Student: What is the target, and where does the binder sit?

Tutor: It is a protein containing a mannitol dehydrogenase N-terminal domain, possibly just that domain. The site spans helices, strands and loops, with many nonpolar side chains. All structures and outcomes here are computed, and none comes from an assay.

Student: The target sequence is: MKALHFGAGNIGRGFIGKLLADAHAELTFADVNQTVLDELNKRKSYQVHVVGEQARVENVNNVSAVNSGSEEVVALIATVDIVTTAVGPQILARIAGTIAKGLVKRHQQGNTRPLNIIACENMVRGTSQLKQHVFDALSQDEQAWVEQHVG

The starting binder, a 72-residue minibinder, is: NEDDNPEVKLMAAAIKRSYRRLAGLTDEEIVETMELTADALIEFVKRPLGDNEKIIGAMERTAKIQIELAKQ

In silico complex, binder last:
């Protein structure tokens, strides 16, 4: 299972990324903070503090990172199984254009495997806001394809 | 006090601050959002993996721990 997560901050690494790692996902983070991207790509892992009978540090392994403004992110959207975000409403509008480009590329490549897109920073409103921004960047034919293949 | 691990509390507090900063959530909304997020990811994982009890159990344990910390 391949996952792309926008926002390599505390929510993304500490909660969402840990859950995806528990599911054995091949995890790529997208962010603009080059220091975080370089560290993730150098180590291919990061640490999470876990509570139990005693405190311990667990590694999240098999991770990589890309700049959210790059062509690599567009290519990843065409191939992954799930996209998640924890970036906030202002940044959702900006990444929606990138997501729309990736969905067009996914269609052009003939990839009909279902894709889930979830805005995790606000489950009540975030995903519908993201969907609206993405649809605003698509033609009517592209919107119809996305509704059929993206959940 | 061994129940009072500062690194775990600092991480949980940082996650809560991020929810407040990114989405303006109240503490109650943070807990609800984390519950919904975990449920959505677990449901997604069930599609390709089915009811893999080992994987789902690990995800549920992680979610339970982190959500309980957010309630504090």

Up, down or flat: how does Arg47Lys affect binding?

Tutor: Sharply down, in the prediction. Arg47, in the binder's second helix, hydrogen-bonds to target Asn116. Lysine keeps the charge but makes no lasting contact, and the binder shifts position. The starting design remains the current lead.

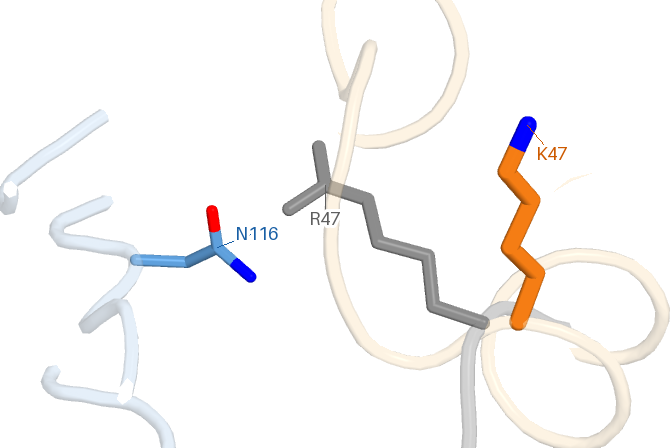
Arg47Lys beside target Asn116, with the old side chain gray, the new one orange and target residues blue. Here and below, any dashes link polar atoms that lie close in one sampled model; the discussion ignores those that don't recur across predictions.

Student: Is the variant with Arg47Ala and Pro48Met better, worse or a tie?

Tutor: Better, as modelled, and it becomes the current lead. Alanine also gives up the bond to target Asn116, so that loss alone hardly explains the lysine result. Pro48 had no stable contact, whereas methionine reaches target Met1 and Asp81 and generally suits a helix better. Neither replacement can take sole credit.

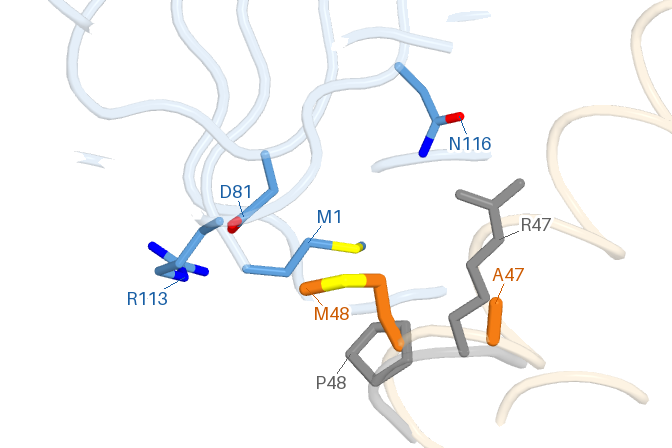
Arg47Ala and Pro48Met with target Met1, Asp81, Arg113 and Asn116.

Student: Which way does Met11Thr shift affinity?

Tutor: Upward; predicted affinity rises. Met11, in a binder loop, lay against target Gly14, Val48 and His49, while threonine touches Val51. Binder Asp3 and Asp4 gain hydrogen bonds to the target's Asn10 backbone and Asn33, though binder Val8 and Ile15 lose some packing. The smaller side chain may let the N-terminal stretch settle differently. The current lead now carries Ala47, Met48 and Thr11.

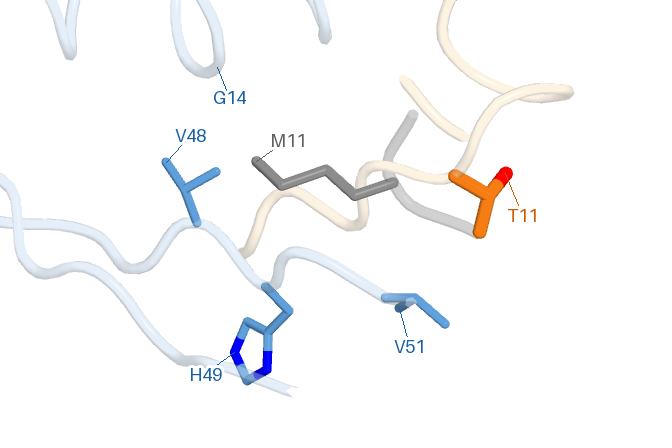
Met11Thr with target Gly14, Val48, His49 and Val51.

Student: Do Met48Leu and Leu49Arg together improve binding?

Tutor: No, they are predicted to be roughly neutral. In the second helix, leucine keeps methionine's contacts with target Met1 and Asp81. Leu49 only grazed target Ala23, and arginine hydrogen-bonds to its backbone without evident benefit. Neither is kept.

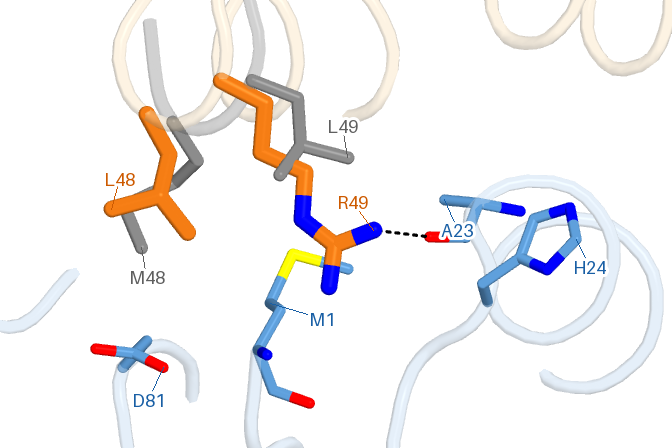
Met48Leu and Leu49Arg with target Met1, Ala23, His24 and Asp81.

Student: Up, down or flat for Leu49Phe with Ile55Val?

Tutor: Flat, by the prediction, so the current lead stays. Phe49 reaches target Met1, which binder Met48 stops touching. In the third helix, the shorter Val55 keeps target Ala23 but loses His24. Gains and losses may cancel.

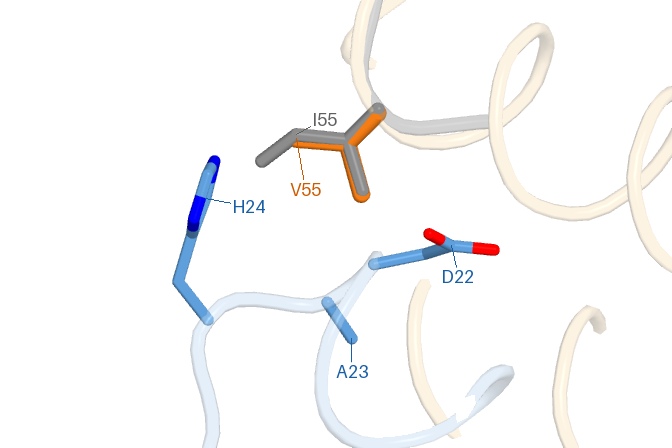
Ile55Val with target Asp22, Ala23 and His24.

Student: How would you tag Phe44Val with Met59Ile?

Tutor: A predicted tie, and neither is kept. Phe44, in the second helix, covers target Met1, Asp81, Ile82 and Asn116; valine retains only the last two. In the third helix, Met59 rests on target Leu19, which isoleucine merely brushes. New contacts with target Glu121 and Asn122 elsewhere may compensate.

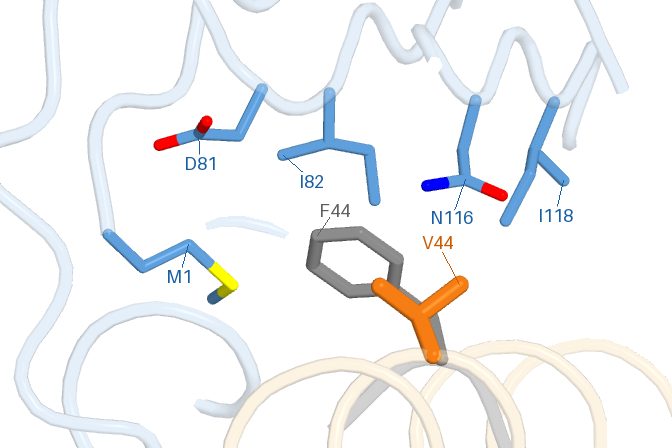
Phe44Val with target Met1, Asp81, Ile82, Asn116 and Ile118.

Student: In which direction does Leu41Phe move affinity?

Tutor: Neither; computed affinity is about unchanged. Leu41, in the second helix, touches target Leu19. The ring adds Ile16, Leu20, Thr84, Ile118 and Cys120, a largely nonpolar patch. But binder Val45, Met48 and Met59 each lose packing, perhaps offsetting that gain. Leucine stays.

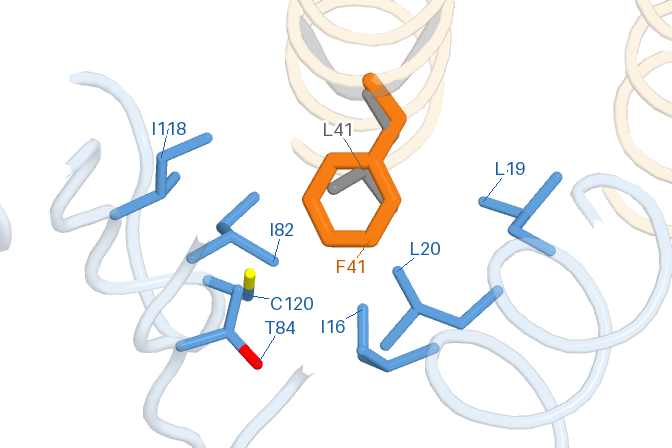
Leu41Phe with target Ile16, Leu19, Leu20, Thr84, Ile118 and Cys120.

Student: Does Glu7Leu improve binding?

Tutor: No, it makes predicted binding far worse and is dropped. Glu7, in the N-terminal loop, only skims target Arg13 and His49. Leucine finds no stable partner, the binder shifts, and its Asp3 and Asp4 lose their hydrogen bonds. Glutamate's charge may help orient the loop near that arginine.

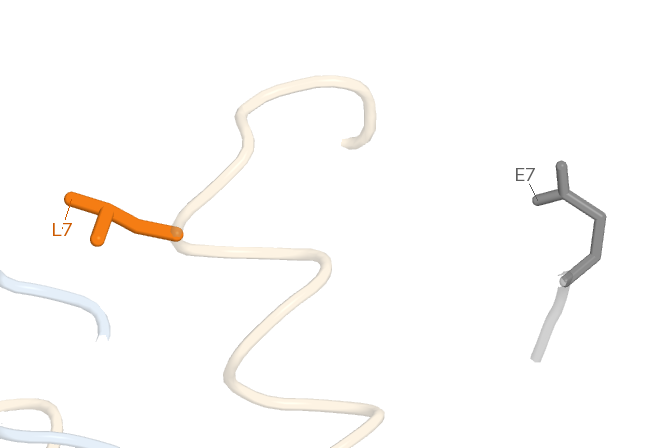
Glu7Leu, with the old binder laid onto the new pose and no target residue near enough to draw.

Student: Is binding up, down or flat with Tyr19Phe?

Tutor: Flat in the model. Both rings, in the first helix, lie against target Ile11, so the hydroxyl seems dispensable. Binder Glu29 gains a salt bridge to target Arg125, while packing on target Met123 thins. The current lead holds.

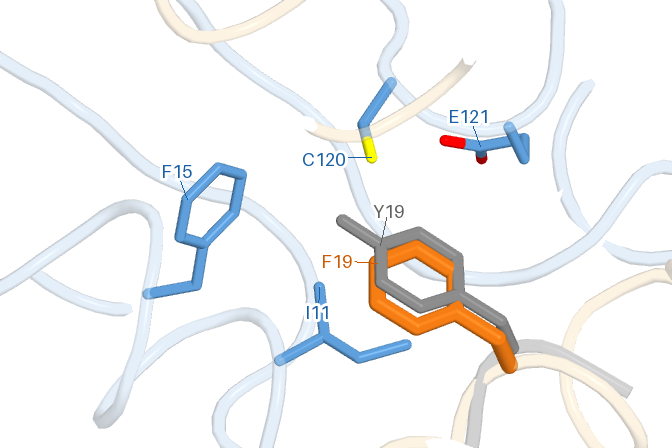
Tyr19Phe with target Ile11, Phe15, Cys120 and Glu121.

Student: Better, worse or a tie for Ala14Ser with Tyr19His?

Tutor: The prediction is a tie, so neither is adopted. Serine, like alanine, hardly reaches target Asn10 from the first helix. Histidine, though smaller and more polar than tyrosine, still meets target Ile11.

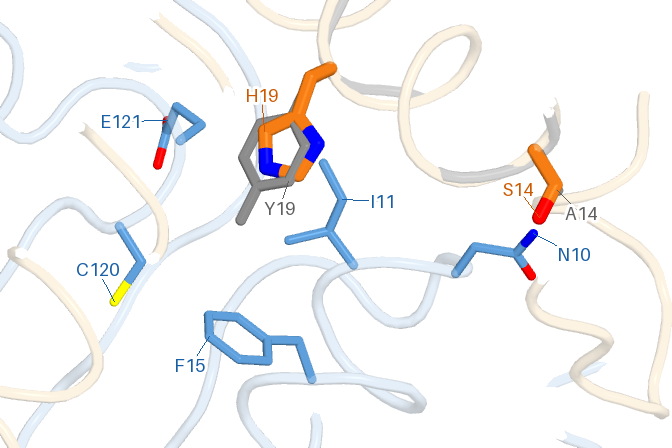
Ala14Ser and Tyr19His with target Asn10, Ile11, Phe15, Cys120 and Glu121.

Student: Where do Tyr19Leu and Glu32Gln take affinity?

Tutor: Predicted affinity stays about level, as does the current lead. Leucine also covers target Ile11, suggesting that position 19 needs no ring. Position 32, in the second helix, only grazes target Val124, charged or not.

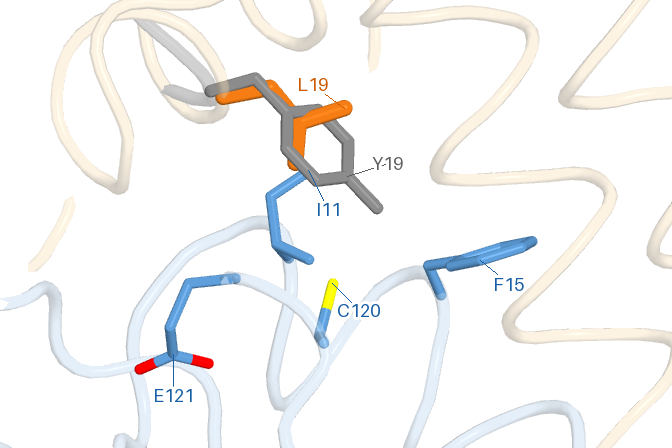
Tyr19Leu with target Ile11, Phe15, Cys120 and Glu121.

Student: Does Leu36Met improve binding?

Tutor: No, it is modelled as roughly neutral and not kept. Either side chain reaches from the second helix to target Met123, so similar nonpolar bulk seems to serve equally well.

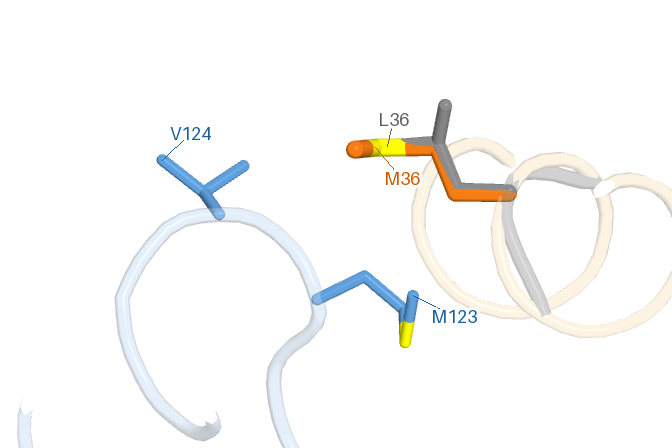
Leu36Met with target Met123 and Val124.

Student: Up, down or flat for Thr37Ile?

Tutor: Flat, as computed. Thr37, in the second helix, sits against target Phe15, Cys120 and Met123. Isoleucine suits these nonpolar neighbors and adds Ile16, and binder Tyr19 gains a hydrogen bond to the Cys120 backbone. The contacts don't explain why no benefit follows. Threonine stays.

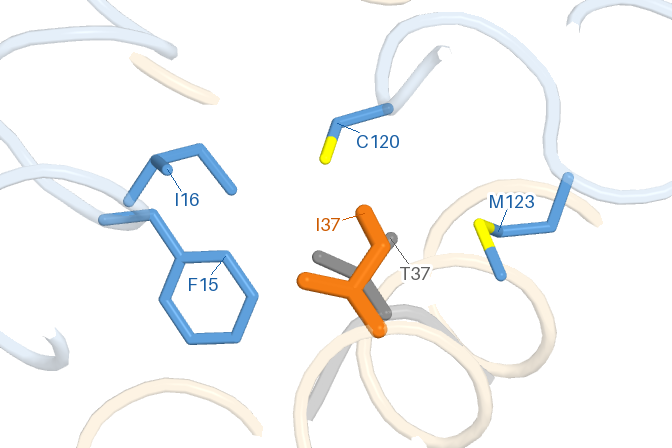
Thr37Ile with target Phe15, Ile16, Cys120 and Met123.

Student: Which tag fits Gln66Met?

Tutor: A tie in predicted binding, so glutamine remains. From the third helix it hydrogen-bonds to the target's Gly14 backbone and touches Phe15. Methionine rests against Gly14, Phe15 and Lys18, apparently trading the bond for packing of similar worth.

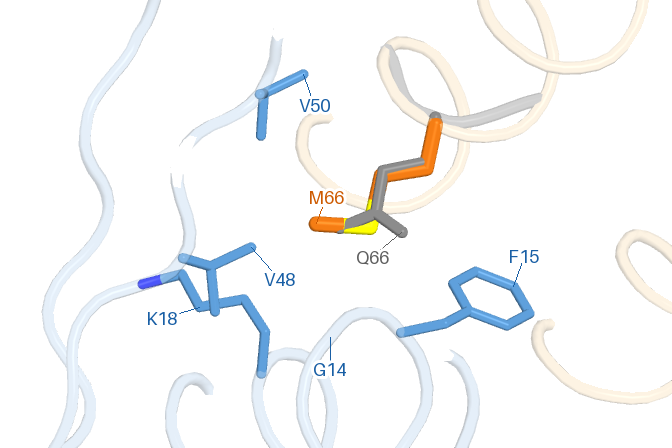
Gln66Met with target Gly14, Phe15, Lys18, Val48 and Val50.

Student: Which way does Leu22Met shift affinity?

Tutor: Neither way, according to the model. From the first helix, both side chains contact target Ile11, Ala86, Val87 and Glu121, so methionine probably fills the same space. It is not kept.

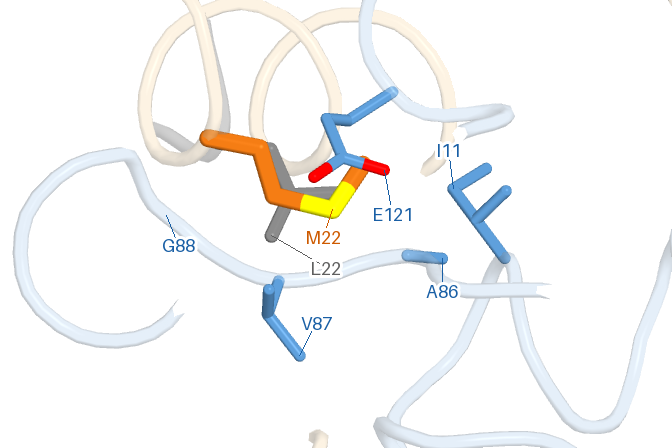
Leu22Met with target Ile11, Ala86, Val87, Gly88 and Glu121.

Student: Do Glu2Gln and Leu22Tyr improve binding?

Tutor: No, the pair is predicted to be roughly neutral. Tyrosine keeps leucine's partners and adds a hydrogen bond to the target's Ala86 backbone. In the N-terminal loop, however, Gln2 loses glutamate's bond to target Asn10, and binder Asp3 loses its bond to that residue too. The effects may cancel, and neither replacement is kept.

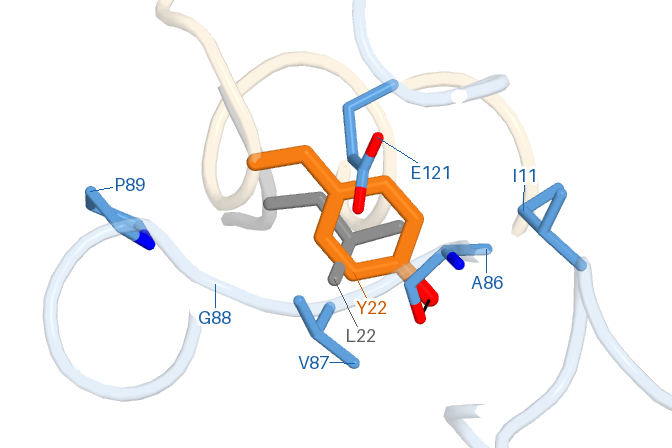
Leu22Tyr with target Ile11, Ala86, Val87, Gly88, Pro89 and Glu121.

Student: Which design is best overall?

Tutor: The one carrying Met11Thr, Arg47Ala and Pro48Met. It is predicted to bind far better than the start, with a confidently modelled interface. Its sequence is: NEDDNPEVKLTAAAIKRSYRRLAGLTDEEIVETMELTADALIEFVKAMLGDNEKIIGAMERTAKIQIELAKQ

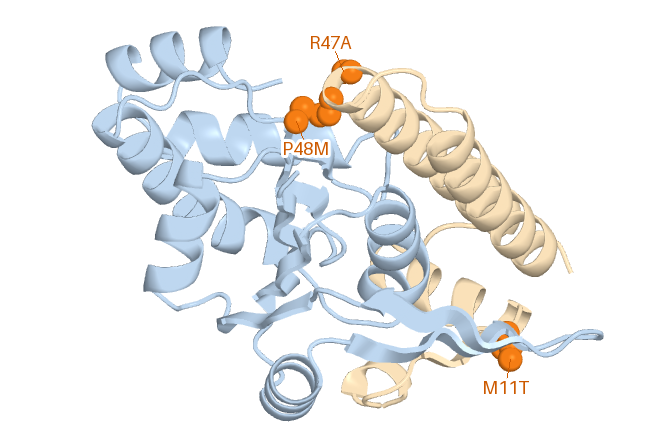
The final complex, with the target pale blue, the binder pale orange and side chains that differ from the start as orange spheres.

Student: What does this target want from a binder?

Tutor: The predictions favor an acidic N-terminal loop, with binder Glu2, Asp3 and Asp4 hydrogen-bonding to target Asn10 and Asn33. Next, the backbones of binder Val8 and Leu10 pair with the target strand at His49 and Val51, and threonine is preferred to methionine at 11.

Along the helices, they favor mostly nonpolar packing: binder positions 19 and 22 on target Ile11, 34 and 37 on Phe15, 36 on Met123, 41 and 59 on Leu19, 44 on Ile82, and 48 on Met1, with methionine or leucine there beside Ala47. Binder Thr62 and Gln66 add hydrogen bonds to target Asp22 and Gly14, though methionine also serves at 66.

Many of these helical positions tolerate other side chains, but extra bulk or an added hydrogen bond brings no clear predicted gain. The replacements to avoid are leucine at binder position 7 and, at least beside Pro48, lysine at 47; both displace the modelled binder.